Tuning an antibody Fv against a BrnT family toxin

The starting design is an antibody Fv modeled with its heavy chain against an acidic loop of the target and its light chain across the neighboring strands and helices. The target is a BrnT family toxin from Cyanophyceae, possibly one domain of the full protein. All structures and effects on binding described here are computed estimates, untested by experiment.

Target sequence: MARSRFYLDRLKSTSNVHFPIEMKYQWDNNKATGNLRKHGIDFADAVSIFKDDLAITIFDERFEEERYVTIGIDALGRVLVVVYTVRGDEIRLISARKATRKEQQQYQEG

Starting design: VH: QVQLVQSGGGLVKPGGSLRLSCAASGFTSSSGLSSWIRQAPGKGLEWVSDISGSSGSTEYADFVKGRLTISRDNVKNSMYLHMNSLRVEDTAVYYCARVYEDYLVWGQGTLVTVSA VL: EIVMTQSPGTLSLSPGETATLSCRASQMDMFELLAWYQQRRGQAPRLLIYGVSTRATDTPDRFRGSGSGTDFILTISRLEPEDFAVYYCQYLSYGPITFGQGTKLEIK

The two are predicted to dock like this:
Amino acid sequence: MARSRFYLDRLKSTSNVHFPIEMKYQWDNNKATGNLRKHGIDFADAVSIFKDDLAITIFDERFEEERYVTIGIDALGRVLVVVYTVRGDEIRLISARKATRKEQQQYQEG
Amino acid sequence: QVQLVQSGGGLVKPGGSLRLSCAASGFTSSSGLSSWIRQAPGKGLEWVSDISGSSGSTEYADFVKGRLTISRDNVKNSMYLHMNSLRVEDTAVYYCARVYEDYLVWGQGTLVTVSA
Amino acid sequence: EIVMTQSPGTLSLSPGETATLSCRASQMDMFELLAWYQQRRGQAPRLLIYGVSTRATDTPDRFRGSGSGTDFILTISRLEPEDFAVYYCQYLSYGPITFGQGTKLEIK
Repeated sequence: MARSRFYLDRLKSTSNVHFPIEMKYQWDNNKATGNLRKHGIDFADAVSIFKDDLAITIFDERFEEERYVTIGIDALGRVLVVVYTVRGDEIRLISARKATRKEQQQYQEG
Repeated sequence: QVQLVQSGGGLVKPGGSLRLSCAASGFTSSSGLSSWIRQAPGKGLEWVSDISGSSGSTEYADFVKGRLTISRDNVKNSMYLHMNSLRVEDTAVYYCARVYEDYLVWGQGTLVTVSA
Repeated sequence: EIVMTQSPGTLSLSPGETATLSCRASQMDMFELLAWYQQRRGQAPRLLIYGVSTRATDTPDRFRGSGSGTDFILTISRLEPEDFAVYYCQYLSYGPITFGQGTKLEIK
């Protein structure tokens, strides 16, 4: 089976994934500081997207540890793209940014 | 330490076949994306093919579809590029590469020369 | 497929000057996994920068990567003779791995 060539196309074919409400959130502090500087998104704020029942999640198998990408709305009303790994009941954030116009459209249509 | 070691290049006549090998060591799993990249003399870097670590899905550049086949052996931690119906324009240094962390780890390169 | 376009094709400078190399992606990806490689004549490509701005091991600090979205820059300050080489950007995109066509940095 050929891998999708563009991740926006995969968003149209994926279903919502929900995690248990008691997931633990973790991250590397250096990555969090860099992410805030680069994208203006605090990881502590970004975790609120995991309560979005309409969030769209895909996984990315390119890495030794599979990564998940979730597009969802945070408590501040922003549509974010959050990349993370899952280890048991722990979600470890890698990056978080505002969704592009195309990604927002995909989220609204999904 | 992660490392990719290549073998299997050489000289072959047009229409011939060759198998390139790439042995991996030091990686924590076989799940990372694996790739072949080539560079013809005096030219730039050109993606050839990918194979997904977990699903085994393959992708090929348009110029090589039907002639080249990528495969992987997770027990041996190796991947291969099976090359058939080779042409003079396939002459290049071929690199294997594999995703590790946020970057590619590269093999040392293997020269394939196709000439009459 | 994401197409990477580098500019300029050739950049002629003298040692001591600052080089600015541009790389543009045709589309934004979910990650910004942009890498820069140096290739000296007769050698394999050498990773300089990954993740847009993270220097690889042994990369001198005069090499600096920057950018976001679809526009990325490699800046090389205080050019030394060994810096005159070909530079490639490479996007570790969700689809096929893609390379720019290269920028040749040559001595004026």

Binder residues carry the prefix H: or L: for the heavy or light chain, and target residues have no prefix. Numbering is sequential along each chain, with no antibody scheme applied.

The target loop runs from Glu61 to Glu66. H:Ser52 and H:Ser55 hydrogen-bond to Glu61, H:Leu33 pairs backbone to backbone with Arg62, and H:Val99, L:Phe31 and L:Leu33 gather around Phe63. Salt bridges join H:Asp102 to Arg67 and L:Glu32 to Lys38. This design is the initial lead, and each mutant is made from, and compared with, the current lead.

The first mutant carries L:p.Val52Ile in CDR-L2, where the valine only grazes Lys38. The interaction with the target is predicted to be preserved. Isoleucine also just brushes Lys38, so its extra carbon apparently finds little to pack against. L:Leu92 and L:Tyr94 lose some contacts without evident cost, and the lead is unchanged.

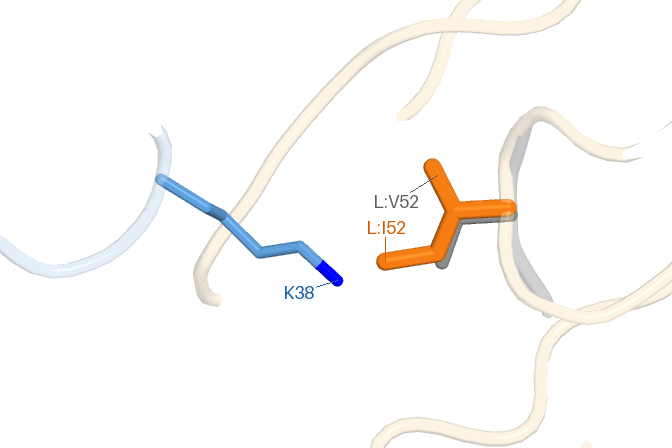
L:p.Val52Ile beside Lys38, with the old side chain in gray, the new one in orange and the target in blue. In every panel, a dashed line is a polar contact in that particular model; some don't hold up in repeat predictions, and the text doesn't count them.

The next mutant pairs H:p.Val99Pro with L:p.Tyr94His. The CDR-H3 valine packs against Phe63, while the CDR-L3 tyrosine lies against Tyr7, Arg10, Asp60 and Arg62 and hydrogen-bonds to Arg10. Introducing the pair decreases the predicted affinity. No reliable pose emerges, so new contacts cannot be assigned. Proline may distort its loop, and histidine may cover less surface than tyrosine, but their effects cannot be separated. Neither is kept.

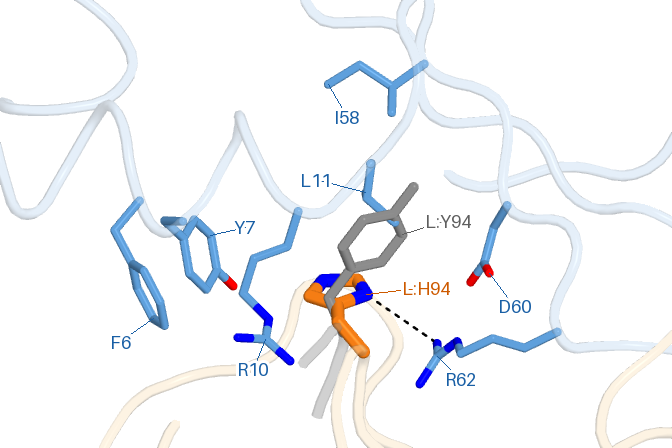
The site of L:p.Tyr94His, with target residues including Tyr7, Arg10, Asp60 and Arg62.

H:p.Ser54Arg is combined with L:p.Met30Tyr. The serine, in CDR-H2, hardly reaches Glu61 and Glu66, and the methionine, in CDR-L1, rests on Tyr7 and Val69. With these mutations, the binder is predicted to rank above the current lead.

The arginine forms a salt bridge with Glu66 and hydrogen-bonds to the backbone of Glu61, Phe63 and Glu64. A long, positively charged hydrogen-bond donor is a natural match for an acidic loop. The tyrosine packs against Leu11, Ile58, Val69 and Glu103 and hydrogen-bonds to Gln106. The pose also shifts, bringing H:Asp50 and the L:Gly95 backbone to Arg10. Either mutation could account for the gain, and both pass into the new lead.

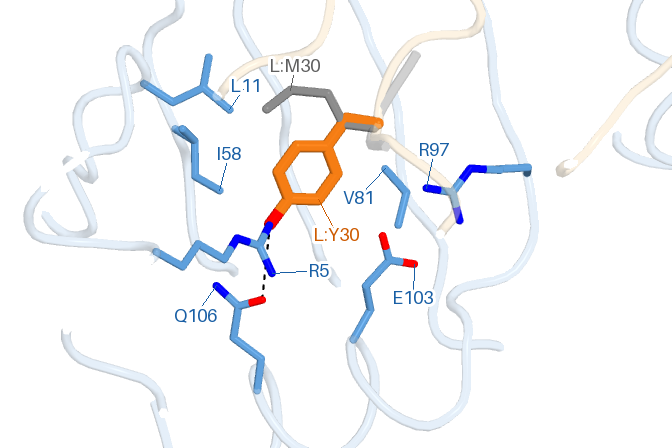
L:p.Met30Tyr among target residues including Leu11, Ile58, Glu103 and Gln106.

H:p.Val99Glu and L:p.Gly95Leu replace the valine on Phe63 and a CDR-L3 glycine whose backbone bonds to Arg10. This mutant is a far weaker predicted hit than the current lead. The model cannot place it on the target with confidence. Glutamate would put a negative charge against an aromatic ring in an already acidic loop, and leucine may crowd a turn that needs glycine. Either could be responsible, and both are dropped.

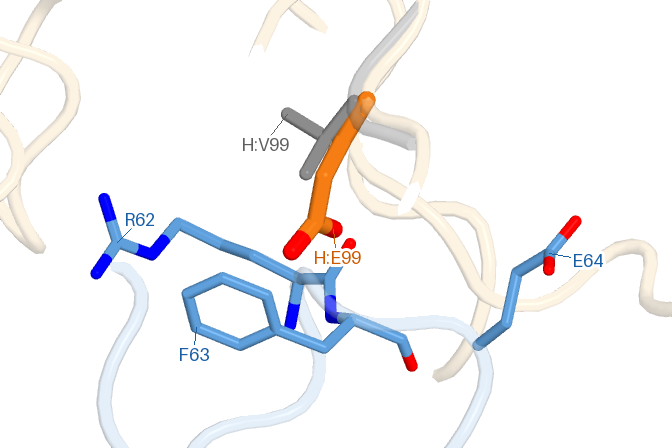
H:p.Val99Glu laid onto the earlier design's pose, near Arg62, Phe63 and Glu64.

Another mutant joins H:p.Val99Ile, again at the Phe63 contact, to L:p.Pro96Gly, where the proline now only skims Arg10. In this model, the pair appears to leave the binder better at binding the target.

Isoleucine keeps the Phe63 contact and extends to Arg62, plausibly because it offers the same branched, nonpolar character with more reach. Glycine scarcely touches Arg62, so any benefit from it probably comes through the shape of CDR-L3. L:Tyr94 gains packing on Tyr7 and Ile58, and L:Tyr30 trades Leu11 for Val81, while the backbone bonds from L:Leu92 and L:Gly95 disappear. The credit cannot be divided, and this mutant becomes the lead.

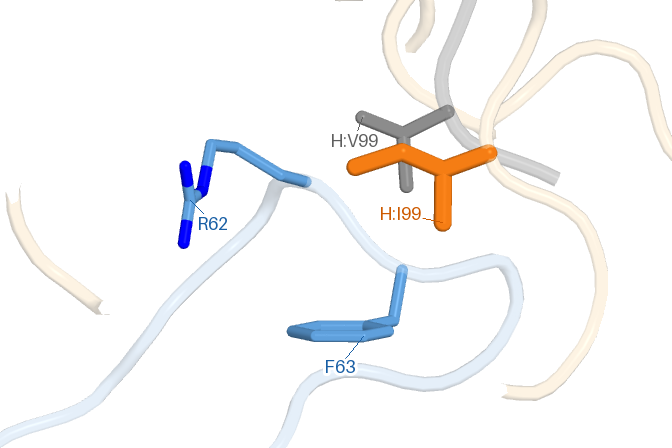
H:p.Val99Ile next to Arg62 and Phe63.

L:p.Tyr30Ser alters the residue that now covers Ile58, Val69 and Val81 on the target's strands. Compared with the current lead, it is predicted to reduce affinity. Serine hydrogen-bonds to Tyr7 and touches Val69, but no longer reaches Ile58 or Val81. A small polar group seems a poor substitute for a ring on this hydrophobic patch, so tyrosine stays.

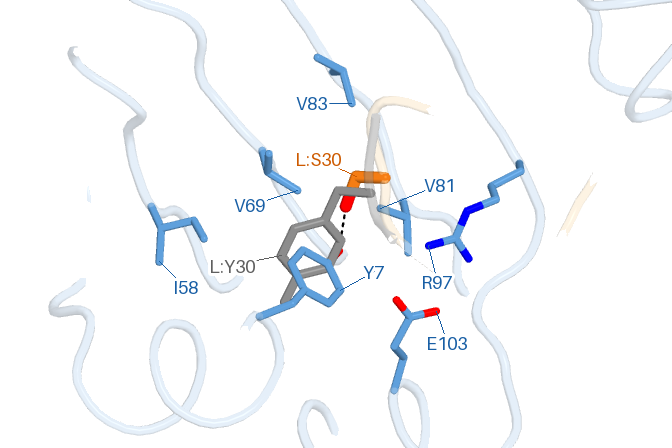
L:p.Tyr30Ser with target residues including Tyr7, Ile58, Val69 and Val81.

H:p.Ser29Asn changes a CDR-H1 residue that lies against Glu64. In this variant, the modeled interaction is about as strong as before. Asparagine makes the same contact, suggesting that either small polar side chain will serve. L:Tyr94 loses its packing on Tyr7, and the lead stays as it is.

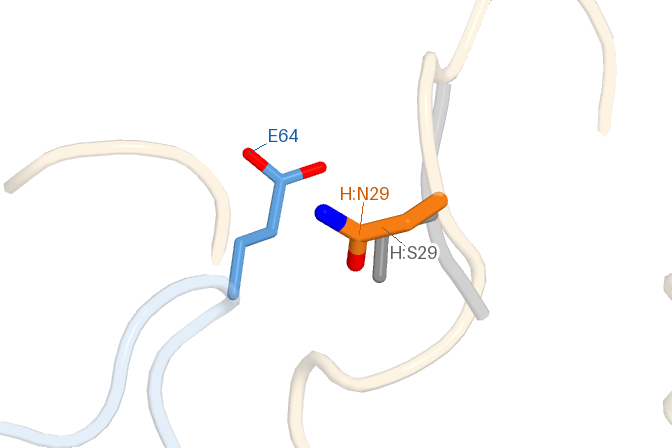
H:p.Ser29Asn alongside Glu64.

H:p.Arg54Asn is tested with L:p.Gly95Ser. The arginine bonds to the backbone of the acidic loop and packs on Glu61 and Glu66, whereas the glycine barely meets Tyr7 and Arg10. Introducing these mutations lowers the computed affinity. Asparagine only grazes Glu61, serine only grazes Arg3 and Arg5, and L:Tyr94 leaves Ile58. Losing the arginine's reach and charge is a likely cause, although replacing the glycine may also matter. Neither mutation is retained.

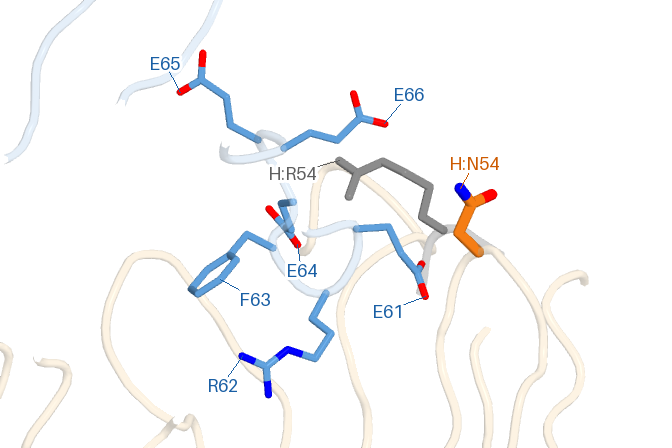
H:p.Arg54Asn at the target loop from Glu61 to Glu66.

L:p.Asp29Phe and L:p.Phe31Leu both fall in CDR-L1. The aspartate just brushes Arg97, while the phenylalanine sits among Asp60, Phe63, Arg67, Val69 and Val83. With this pair, the binder is predicted to rank alongside the current lead.

Leucine keeps only the Val83 contact, and the new phenylalanine packs on Tyr7. As the pose shifts, L:Tyr30 leaves Ile58 and Val81 to pack on Asp60 and Val83 and hydrogen-bond to Asp60. It thus takes over part of the vacated site, which may explain why a smaller residue is tolerated at L:31. The lead is unchanged.

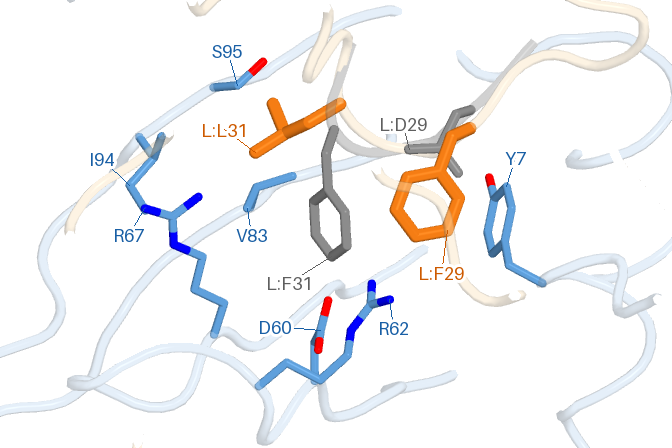
L:p.Phe31Leu and L:p.Asp29Phe with target residues including Tyr7, Asp60, Arg67 and Val83.

L:p.Met28His and L:p.Phe31Trp replace a methionine resting on Arg97 and the same phenylalanine between Phe63 and the strands. The mutant is a weaker predicted hit than the current lead. Histidine packs on Arg97 and Thr100. Tryptophan hydrogen-bonds to Asp60 and keeps the other contacts except Phe63. Its larger ring may fit awkwardly, but the contacts offer no clear explanation and the histidine could be at fault. Both are set aside.

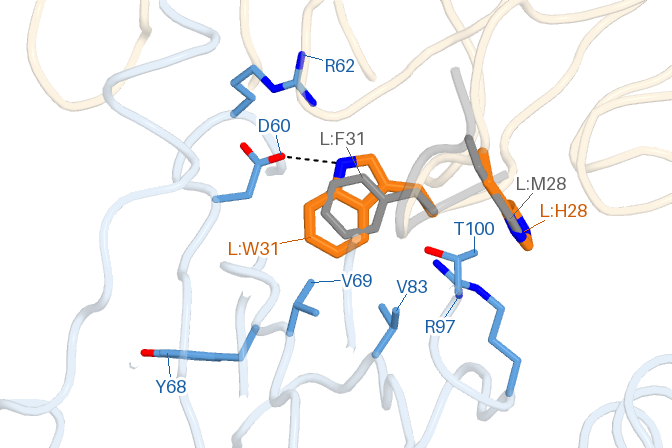
L:p.Phe31Trp and L:p.Met28His with target residues including Asp60, Val69, Val83, Arg97 and Thr100.

L:p.Tyr30Ile returns to the tyrosine over Ile58, Val69 and Val81. In this model, it appears to leave the binder worse at binding the target. Isoleucine holds both valines and touches Tyr7 but misses Ile58, as serine does. Hydrophobicity alone therefore seems insufficient, and the length and flat face of tyrosine probably matter. Tyrosine is again retained.

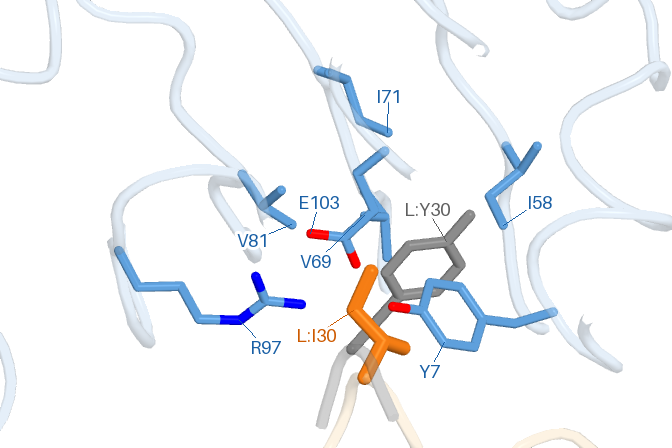
L:p.Tyr30Ile with target residues including Tyr7, Ile58, Val69 and Val81.

L:p.Phe31Tyr adds a hydroxyl to the ring that contacts Asp60, Phe63, Arg67, Val69 and Val83. Compared with the current lead, it is predicted to enhance affinity.

Tyrosine gives up Arg67 but keeps the remaining packing and hydrogen-bonds to Asp60. Tryptophan also bonds to Asp60, so the advantage probably lies in making that bond while staying against Phe63. Elsewhere, H:Arg54 regains its salt bridge with Glu66 and the L:Asp29 backbone bonds to Arg97, while L:Tyr30 releases Val81 and L:Tyr94 releases Tyr7. This mutant becomes the lead.

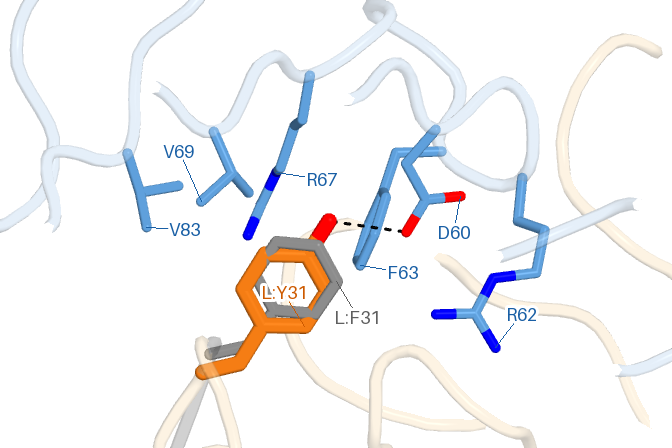
L:p.Phe31Tyr among target residues including Asp60, Phe63, Val69 and Val83.

L:p.Gly96Leu places a side chain where glycine makes only glancing contact with Arg62. In this variant, the predicted interaction is weakened. Leucine packs on Tyr7, and L:Tyr94 gains a backbone hydrogen bond to the same residue, so the new contacts do not explain the decline. CDR-L3 may need the space or backbone freedom that glycine provides. Glycine is kept.

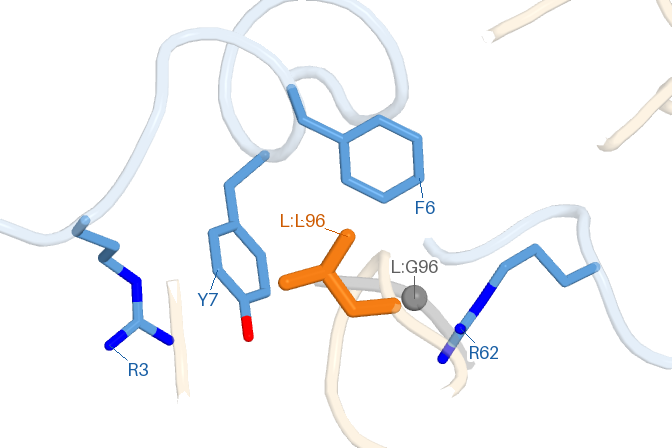
L:p.Gly96Leu near Arg3, Phe6, Tyr7 and Arg62.

H:p.Asp50Leu changes a CDR-H2 residue that no longer has a steady contact with the target. Introducing it decreases the expected affinity. Leucine makes no steady contact either, and H:Glu101 gains a backbone bond to Glu64, so the contacts leave the result unexplained. The aspartate may help through its charge or by supporting nearby loops, and it remains in the lead.

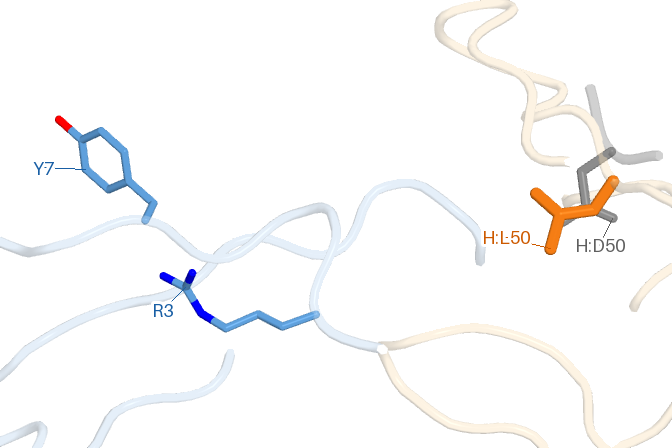
H:p.Asp50Leu with the target's Arg3 and Tyr7.

L:p.Ser93Lys and L:p.Gly96Thr both lie in CDR-L3, where the serine's backbone bonds to Arg62 and the glycine grazes it. With these mutations, the binder is predicted to rank far below the current lead. Lysine keeps the backbone bond and threonine hardly touches Arg62, so the contacts give no reason for so large a drop. Lysine may be repelled by Arg62, or threonine may restrict the loop, as suspected for leucine. Neither is adopted.

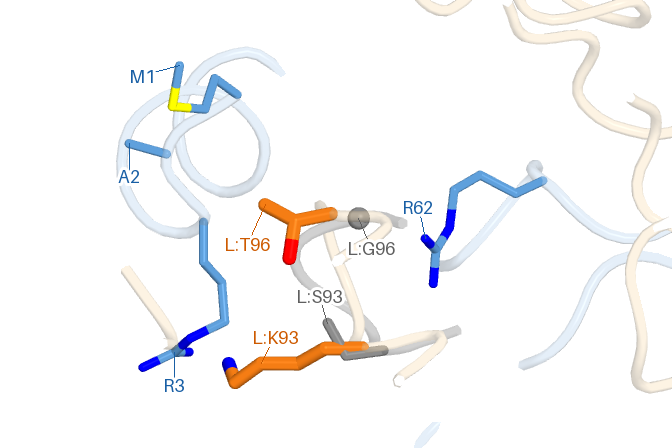
L:p.Ser93Lys and L:p.Gly96Thr with Met1, Ala2, Arg3 and Arg62.

The best design overall carries H:p.Ser54Arg, H:p.Val99Ile, L:p.Met30Tyr, L:p.Phe31Tyr and L:p.Pro96Gly. It is predicted to bind far better than the starting design, and its interface is modeled with confidence.

Final design: VH: QVQLVQSGGGLVKPGGSLRLSCAASGFTSSSGLSSWIRQAPGKGLEWVSDISGRSGSTEYADFVKGRLTISRDNVKNSMYLHMNSLRVEDTAVYYCARIYEDYLVWGQGTLVTVSA VL: EIVMTQSPGTLSLSPGETATLSCRASQMDYYELLAWYQQRRGQAPRLLIYGVSTRATDTPDRFRGSGSGTDFILTISRLEPEDFAVYYCQYLSYGGITFGQGTKLEIK

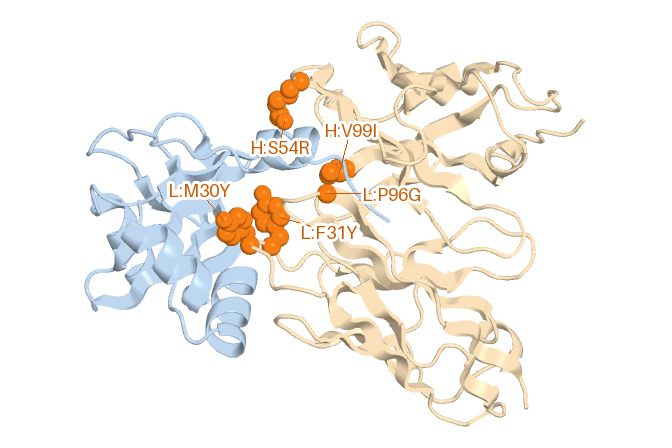
The whole final complex, with the target in pale blue, the binder in pale orange and side chains that differ from the start as orange spheres.

Against this target, the predictions favor a binder that grips the acidic loop while covering the adjacent strands. The loop appears to want a long, positive donor at H:54, supported by the serines at H:52 and H:55 on Glu61. Phe63 suits nonpolar neighbors such as isoleucine at H:99 and the leucines at L:33 and L:92. Acidic residues at H:102 and L:32 meet Arg67 and Lys38.

The strands favor tyrosines. In the final model, L:Tyr30 spans Ile58, Val69 and Ile71 and bonds to Gln106. L:Tyr31 combines packing on Phe63, Val69 and Val83 with a bond to Asp60, and L:Tyr94 covers Leu11, Ile58 and Asp60. The conservative changes at L:52 and H:29 make little predicted difference.

The predictions argue most directly against serine or isoleucine at L:30 and leucine at L:96 or H:50, so glycine and aspartate are worth keeping at those last two positions despite their scant contact. Paired mutants give less certain warnings against proline or glutamate at H:99, asparagine at H:54, tryptophan at L:31 and changes from L:93 through L:95.